A nanobody against a DUF3016 domain protein, mutation by mutation

An asparagine in a loop of the target was the most distinctive residue of this site, with side chains from two of the nanobody's loops gathered around it. Beside it lay a surface of strands carrying both charged and nonpolar groups. The target was a DUF3016 domain-containing protein from Colwelliaceae, possibly just one domain of it, and the binder was a 118-residue nanobody. All structures and binding changes described here were predicted by computer, and none was measured at the bench.

Target sequence: MMKKFIGCLLGFAALMTQVSALQAAEVEVKWTNPDKYTDIDAGEEHRKHFKARVFKSFEEHFVKMAALLPAQHKLVLDITDVDLAGDVNFGGTRRIRIVKELFFPRLEFNYQLLNADNSVVKSAEVALKDMSFLMHSGLKYRSKSFGYEKEMFDKWFYNTFANELVK

Starting nanobody: EVQLVESGGGLVQAGGSLRLSCAASGSTDRRWQQRWYRQAPGKQRELVASITLFGSTSYVDSVKGRFTISRDNAENTLYLQMNSLKPEDTAVYYCWDQPGVSVENSYWGQGTQVTVSS

Computed backbone of the complex, before any changes:
Amino acid sequence: MMKKFIGCLLGFAALMTQVSALQAAEVEVKWTNPDKYTDIDAGEEHRKHFKARVFKSFEEHFVKMAALLPAQHKLVLDITDVDLAGDVNFGGTRRIRIVKELFFPRLEFNYQLLNADNSVVKSAEVALKDMSFLMHSGLKYRSKSFGYEKEMFDKWFYNTFANELVK
Amino acid sequence: EVQLVESGGGLVQAGGSLRLSCAASGSTDRRWQQRWYRQAPGKQRELVASITLFGSTSYVDSVKGRFTISRDNAENTLYLQMNSLKPEDTAVYYCWDQPGVSVENSYWGQGTQVTVSS
């Protein structure tokens, strides 16, 4: 449909203007000393490729969550430890991540939520763990990569920023 | 503990330029924010420019396009490049550093005088 393509170009320009006015809060993520993280073990995957995939997946999720904050805000995250749900030390001849109740996820990070002028709205050092992750996992996280970790982060996010969320 | 020493102030004609430096000492491997403030005679200290851990910058409207905040993490030094200076930019300029995530862990320099003559 050639007419829809032309309308898309005009709509794109208008959407860029509207998206700028409705643009989500900016997020900045630092991965500090990732070689010291408790568990981001690749199993059979190449270590550097797996680590990159984990960081990209979490960064994409943080961007999605920041869309719930006012557009002129900035969320600055400094990730200081990652302990993925499960453990890779089981599986005989193949290194497979085994997910059992004992191997609960953890995430440690520091954050600042900033106004547009970099003044601080909220900040803290955060240590998350979900020892009940297998009992309370939501349906929307089951099929997501690193869903247990993302669900744990989101619970903290909603509790922490309840008063800052965009309606 | 962090100690901050500003330098590069002085007397300059309107339209001129100055580059302020702020050398930091002590353990500062994380700089959640760094800022320049200024205080003109008889006025309250005001924020001029800031830079975050990730390098995002912000400026007060009166200096946008004329001043640039930057840093050199290898030298532990914060900079303020001030171009197109105006007499109203005359003030004592202070650097400010937040090495921890909490604002209670912030430090001030002693200040450097900038005087812009007509």
């Amino acid at each position: 449909m050639m007419k829809k393509f032309i309308g898309c170009l005009l709509g794109f320009a208008a959407l860029m203007t509207q998206v700028s006015a409705l643009q989500a809060a900016e997020v900045e993520v630092k991965w500090t000393n990732p070689d010291k993280y408790t568990d981001i073990d690749a199993g059979e995957e190449h270590r550097k490729h797996f680590k990159a995939r984990v960081f990209k997946s979490f960064e994409e999720h943080f961007v999605k969550m920041a869309a719930l904050l006012p557009a002129q805000h900035k969320l600055v995250l400094d990730i200081t430890d990652v302990d993925l749900a499960g453990d890779v030390n089981f599986g005989g001849t193949r290194r497979i991540r085994i997910v059992k109740e004992l191997f609960f996820p953890r995430l440690e990070f520091n954050y600042q939520l900033l106004n547009a002028d970099n003044s601080v709205v909220k900040s803290a050092e955060v240590a998350l763990k979900d020892m009940s992750f297998l009992m309370h996992s939501g349906l929307k996280y089951r099929s997501k990569s690193f869903g247990y970790e993302k669900e744990m982060f989101d619970k903290w996010f909603y509790n922490t920023f309840a008063n800052e969320l965009v309606k | 503990e962090v100690q901050l020493v500003e330098s590069g102030g002085g007397l300059v004609q309107a339209g001129g330029s100055l580059r302020l430096s702020c050398a930091a000492s002590g353990s500062t491997d994380r700089r959640w924010q760094q800022r320049w403030y200024r205080q003109a005679p008889g006025k309250q200290r005001e924020l001029v420019a800031s830079i975050t851990l990730f390098g995002s910058t912000s400026y007060v409207d009166s200096v946008k396009g004329r001043f640039t905040i930057s840093r050199d993490n290898a030298e532990n030094t914060l900079y303020l490049q001030m171009n197109s200076l105006k007499p109203e930019d005359t003030a004592v300029y202070y650097c400010w550093d937040q090495p921890g995530v909490s604002v209670e862990n912030s430090y001030w320099g002693q200040g450097t005088q900038v005087t812009v003559s007509s």

Numbering runs sequentially along each chain rather than following an antibody scheme. The asparagine was target N118. In the starting model, Q33 and R35 of the nanobody's CDR1 hydrogen-bonded to its backbone, while in CDR2, S50 hydrogen-bonded to the residue and T52 rested against it. On the strands, binder W32 lay across target V76, D78, N110, Y111 and Q112, and binder R30 formed a salt bridge with target D78. Binder L53 and F54 met target V76, E28 and V29, and CDR3 reached target Q112 and S123 through the backbone of V101. Each trial mutated the current lead, initially this design, and was compared with it.

Trial 1, W32L+Q33T in CDR1, gave a far poorer predicted binder. The model could no longer place the nanobody with confidence, so there were no reliable new contacts to inspect. Leucine offers much less surface than the tryptophan that had spread across the target's strands, and threonine is probably too short to reach the backbone of target N118 as glutamine did. Either loss could have been responsible.

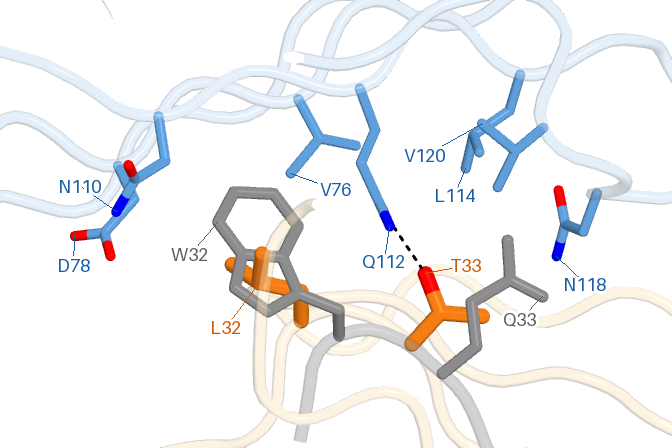
W32L+Q33T near target V76, D78, N110, Q112 and N118, with old side chains in gray, new ones in orange and target residues in blue. Here and below, any dashes link polar atoms that lie close in one sampled model; a bond that most other predictions lack is treated as absent in the text.

With T57P+S102K in trial 2, predicted binding improved. Both positions were peripheral. In CDR2, T57 had grazed target K74 and N118, and the proline grazed only N118. In CDR3, S102 had brushed target S123, and the lysine extended that light contact to A124 and E125. Elsewhere, binder S58 settled against target N118 and binder V101 against target Y111, while the hydrogen bonds from binder R35 to target N118 and binder T52 to target E28 disappeared. Proline may have stiffened CDR2, and lysine may have suited the nearby glutamate, although no salt bridge formed. Neither mutation could be credited alone, and both were carried forward in the current lead.

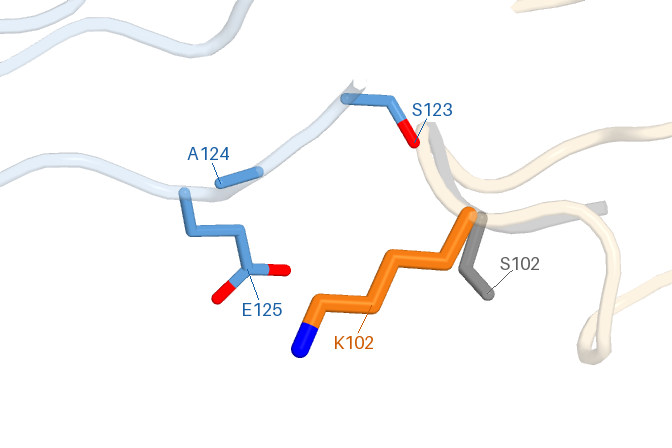
S102K beside target S123, A124 and E125.

The modelled interaction became much weaker in trial 3, R30V+G55T, and the nanobody had no dependable placement. Binder R30 in CDR1 had paired with target D78, despite sitting near the like charge of target K30. Valine would remove that repulsion but also the salt bridge. G55 in CDR2 had no consistent contact with the target, though glycine permits backbone turns that threonine adopts poorly. A lost ion pair and a distorted loop were both plausible causes.

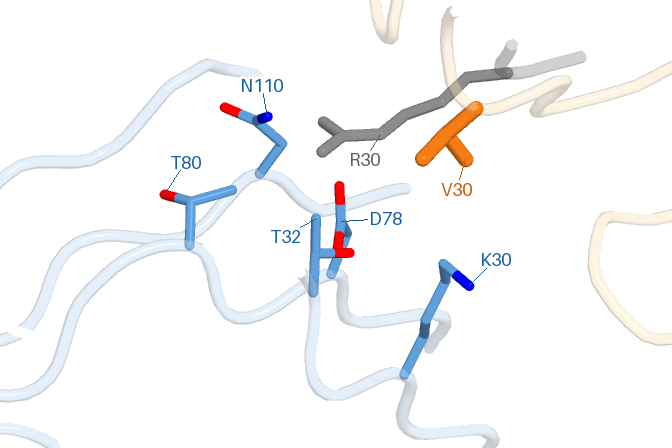
R30V among target K30, T32, D78, T80 and N110.

Trial 4 combined Q33N+F54R, and predicted binding was reduced. The shorter asparagine at 33 gave up target N118 and hydrogen-bonded to target Q112 instead. At 54, phenylalanine had covered target E28, V29, K30 and V76. Arginine kept the first three and added hydrogen bonds involving backbone atoms, but lost V76 and made no salt bridge with E28. The packing gained in trial 2 by binder S58 and V101 also vanished. The new polar contacts apparently did not repay these losses, though the two mutations could not be separated.

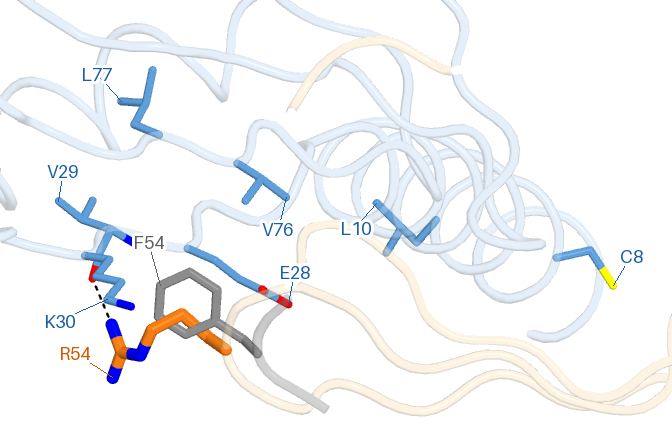
F54R with target E28, V29, K30 and V76.

S50A, in trial 5, greatly weakened the modelled interaction. The mutation removed only a hydroxyl, the one through which this CDR2 serine had hydrogen-bonded to target N118. Alanine merely skimmed target D117 and N118. Binder S58 switched from packing against N118 to hydrogen-bonding with it, but that was evidently no substitute. The result suggested that the asparagine needed a polar partner at this particular position.

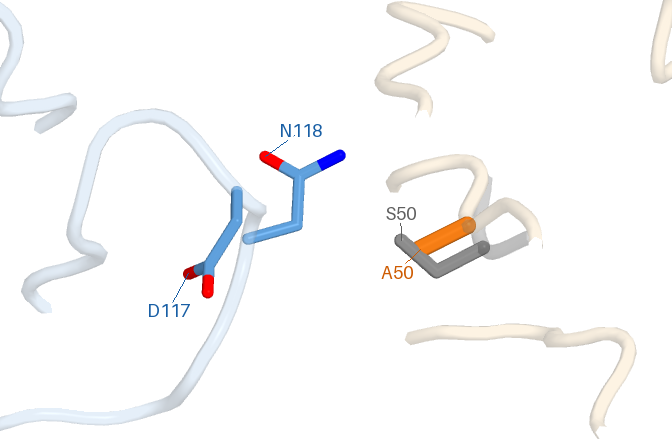
S50A next to target D117 and N118.

Trial 6 tested F54S and produced a poorer predicted binder. Serine touched and hydrogen-bonded to target E28, but left V29, K30 and V76 without the ring that had covered them. Binder T52 regained its hydrogen bond to E28, and binder V101 lost its backbone bond to target S123. As with arginine, added hydrogen bonding did not seem to replace nonpolar coverage at 54.

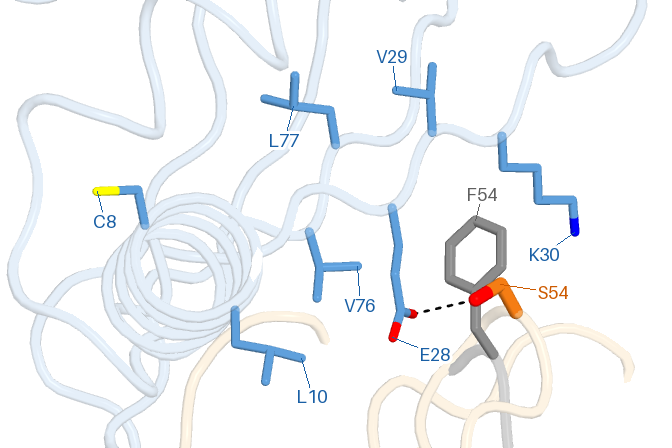
F54S facing target E28, V29, K30 and V76.

After T52N in trial 7, predicted binding fell sharply. Binder T52 had rested against target N118, and with asparagine in its place the model found no convincing arrangement of the complex. Asparagine is similar in size, but exchanges threonine's methyl and hydroxyl for a flat amide. The fit beside N118 may have depended on that compact, branched shape.

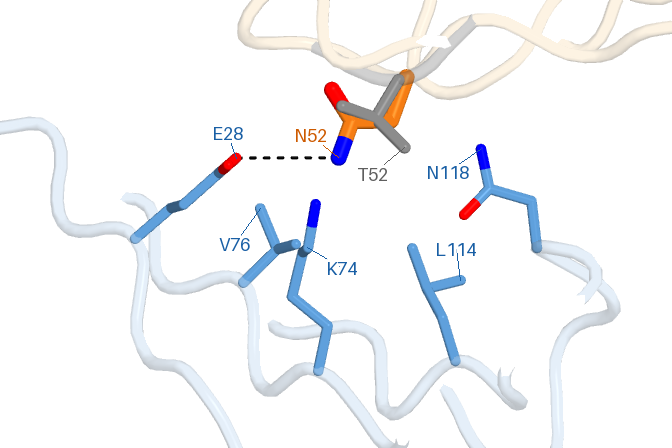
T52N amid target E28, K74, V76, L114 and N118.

Trial 8 introduced R35H+S50I, and this variant was a much poorer predicted binder. Its position on the target was uncertain. In the current lead, binder R35 only skirted target N118, S119 and V120, whereas binder S50 hydrogen-bonded to N118. Isoleucine cannot make that bond and adds bulk, so the outcome agreed with S50A, although the histidine may also have contributed.

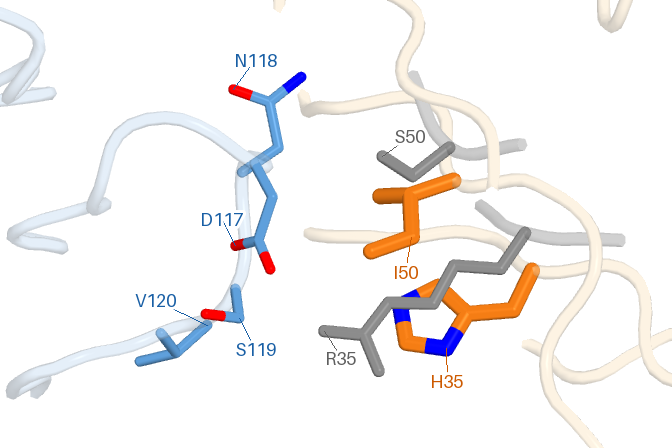
R35H+S50I by the target loop of D117, N118, S119 and V120.

In trial 9, T52L+S56P, the modelled interaction was far weaker, again without a trustworthy complex. In the current lead, binder S56 bridged two parts of the site, hydrogen-bonding to target E28 and, through its backbone, to target N118. Proline has neither a hydroxyl nor a backbone amide hydrogen, and leucine put a larger, wholly nonpolar group where T52 had met N118. Either change could have unsettled CDR2.

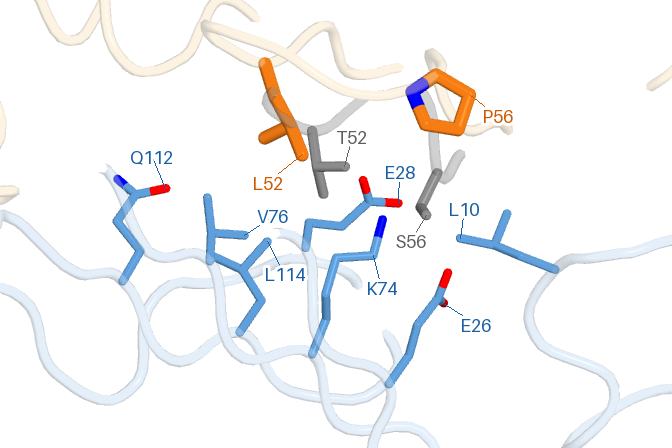
T52L+S56P near target E26, E28, K74, V76 and L114.

Q33P followed in trial 10 and reduced predicted binding by a wide margin. Binder Q33 had lain against target N118 and hydrogen-bonded to its backbone, and the variant could not be positioned reliably. Proline lacks both the reach and the amide for those contacts, and it may also have bent the chain next to binder W32.

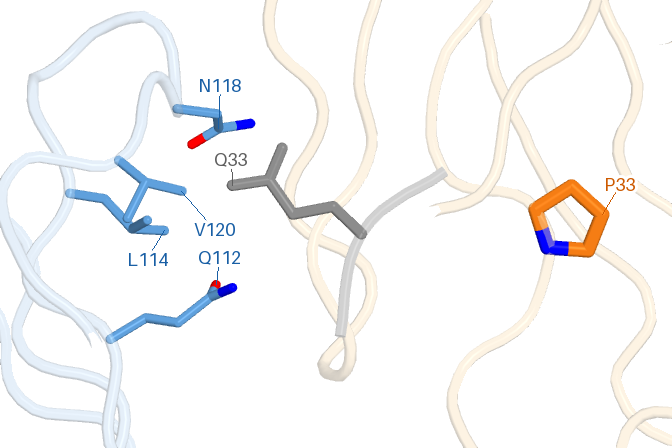
Q33P, overlaid on the earlier design's pose, with target Q112, L114, N118 and V120.

Trial 11 made the mutation F54L, and the modelled interaction got stronger. Leucine stayed against target E28 and V29, let go of K30 and V76, and picked up target M2, a flexible, nonpolar partner. Its neighbour, binder L53, took over the contact with target K30. Binder T52 hydrogen-bonded to target E28 again, although that bond had also returned in trials 4 and 6 and so could not explain the gain alone. Binder V103 lost its contact with target V120. A smaller side chain that remained hydrophobic seemed to fit this spot better, and the variant became the current lead.

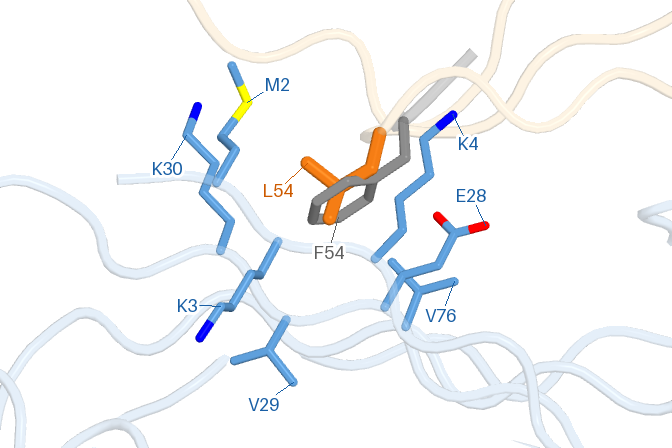
F54L with target M2, E28, V29, K30 and V76.

T52W+L54F, trial 12, yielded a far poorer predicted binder, with no credible placement. It removed the threonine that linked target E28 and N118, along with the leucine that touched target M2. Restoring F54 alone would simply have recreated the previous lead, which had formed a well-defined complex. The collapse therefore pointed to the tryptophan, probably too bulky for position 52.

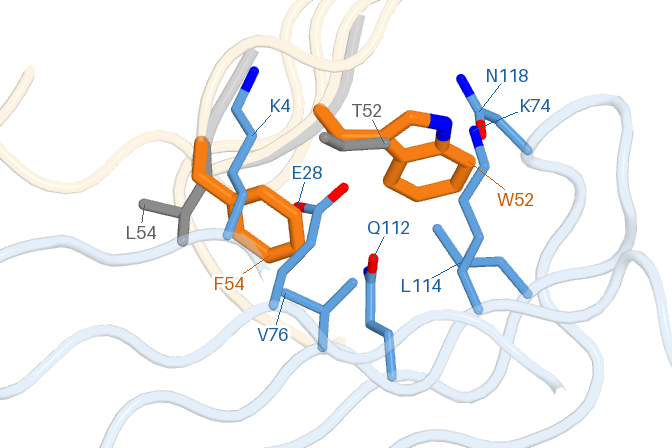
T52W+L54F, superimposed on the earlier design's pose, near target E28, K74, V76, L114 and N118.

Predicted binding was greatly reduced by L54Q in trial 13. Glutamine lay against target E28 and K30 and hydrogen-bonded to the backbone of V29, but the contact with M2 was gone. Further along CDR2, binder S56 lost its backbone bond to target N118 and binder S58 no longer leaned on that residue. New contacts from binder Q33, R35 and V103 did not compensate. Like arginine and serine, glutamine had gained hydrogen bonding here and still fared worse, supporting a preference for a nonpolar side chain.

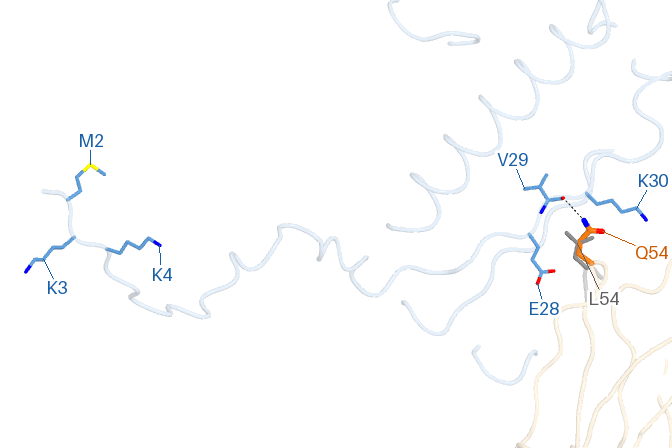
L54Q beside target M2, E28, V29 and K30.

Trial 14 was T52R, and it left the modelled interaction much weaker. Locally the arginine looked attractive, forming salt bridges with target E26 and E28, hydrogen-bonding to N118 and lying against K74 and L114. However, it brought a positive charge close to that of K74. Binder Q33 also lost its packing against target N118, binder S56 its backbone bond to that residue, and binder S58 its contact with target D117. Although other contacts appeared, the long side chain seemed to disturb the arrangement around the target's loop.

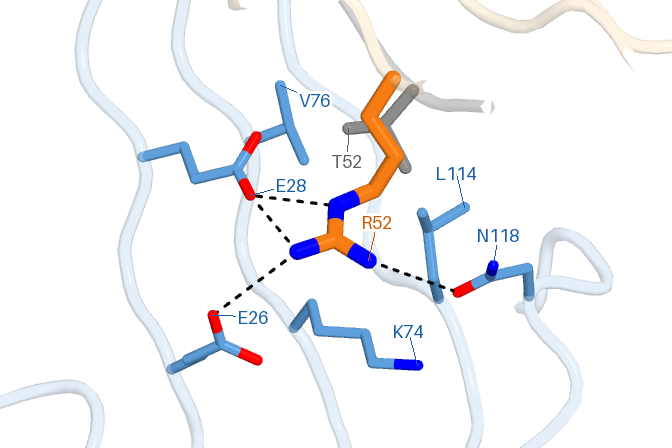
T52R among target E26, E28, K74, L114 and N118.

With T52S in trial 15, the nanobody was a much poorer predicted binder. Serine preserved the hydrogen bond to target E28 but, lacking threonine's methyl group, no longer rested against target N118. Binder Q33 and S50 both lost their hydrogen bonds to N118, with Q33 shifting onto target L114, while binder R35 gained one. Taken with the larger replacements, this suggested that threonine was just the size to hold the asparagine among its other partners.

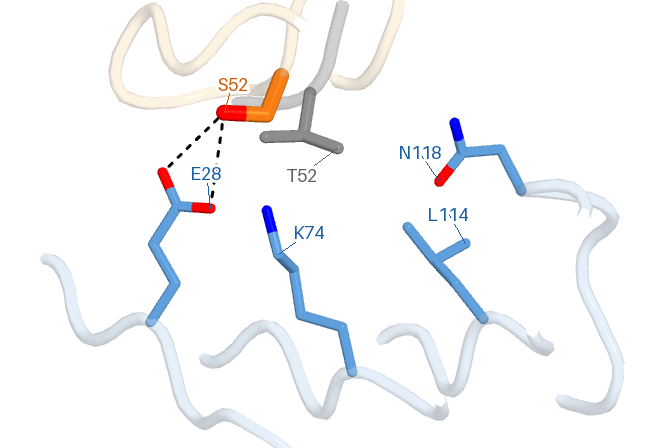
T52S with target E28, K74, L114 and N118.

Trial 16, Q33F, sharply reduced predicted binding and left the complex poorly defined. In the current lead, binder Q33 hydrogen-bonded to both target Q112 and the backbone of N118, connecting strand and loop. A phenyl ring can make neither bond and may have crowded the space between them.

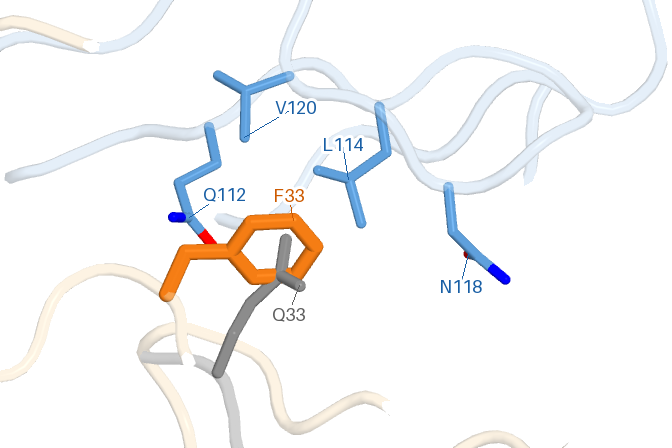
Q33F, laid over the earlier design's pose, near target Q112, L114, N118 and V120.

The best design overall came from trial 11 and carried F54L+T57P+S102K. It was a far better predicted binder than the starting nanobody, although its modelled interface was only moderately confident.

Final nanobody: EVQLVESGGGLVQAGGSLRLSCAASGSTDRRWQQRWYRQAPGKQRELVASITLLGSPSYVDSVKGRFTISRDNAENTLYLQMNSLKPEDTAVYYCWDQPGVKVENSYWGQGTQVTVSS

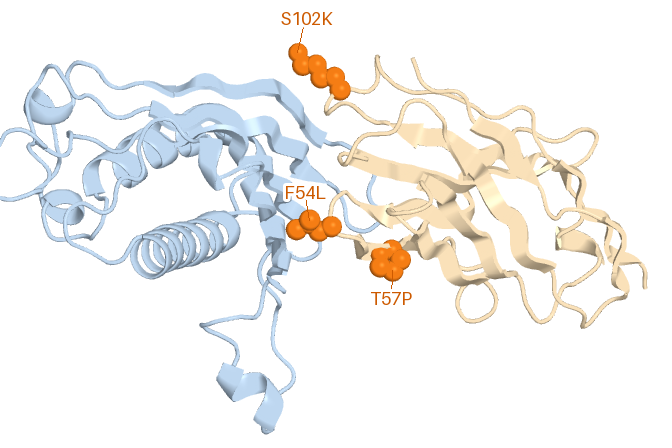
The whole final complex, with the target in pale blue, the nanobody in pale orange and the side chains changed from the start as orange spheres.

For this target, the predictions favored a close, mostly polar fit around N118. That meant a long amide at binder position 33, a small hydroxyl at 50, and threonine at 52, whose hydroxyl met target E28 while the residue rested against N118. At 54 they favored a medium-sized hydrophobic side chain, with leucine preferred to phenylalanine and polar or charged replacements faring poorly. P57 and K102 were favored as a pair.

The models also supported keeping binder W32 across the strands, R30 opposite target D78, and G55 and S56 in CDR2, although these were changed only alongside other mutations. Binder L53, S58 and V101 added contacts but were never varied. The changes to avoid were resizing position 52, removing the hydroxyl at 50, putting proline or an aromatic ring at 33, and pursuing new hydrogen bonds or salt bridges at the expense of the packing at 54 or the fit around target N118.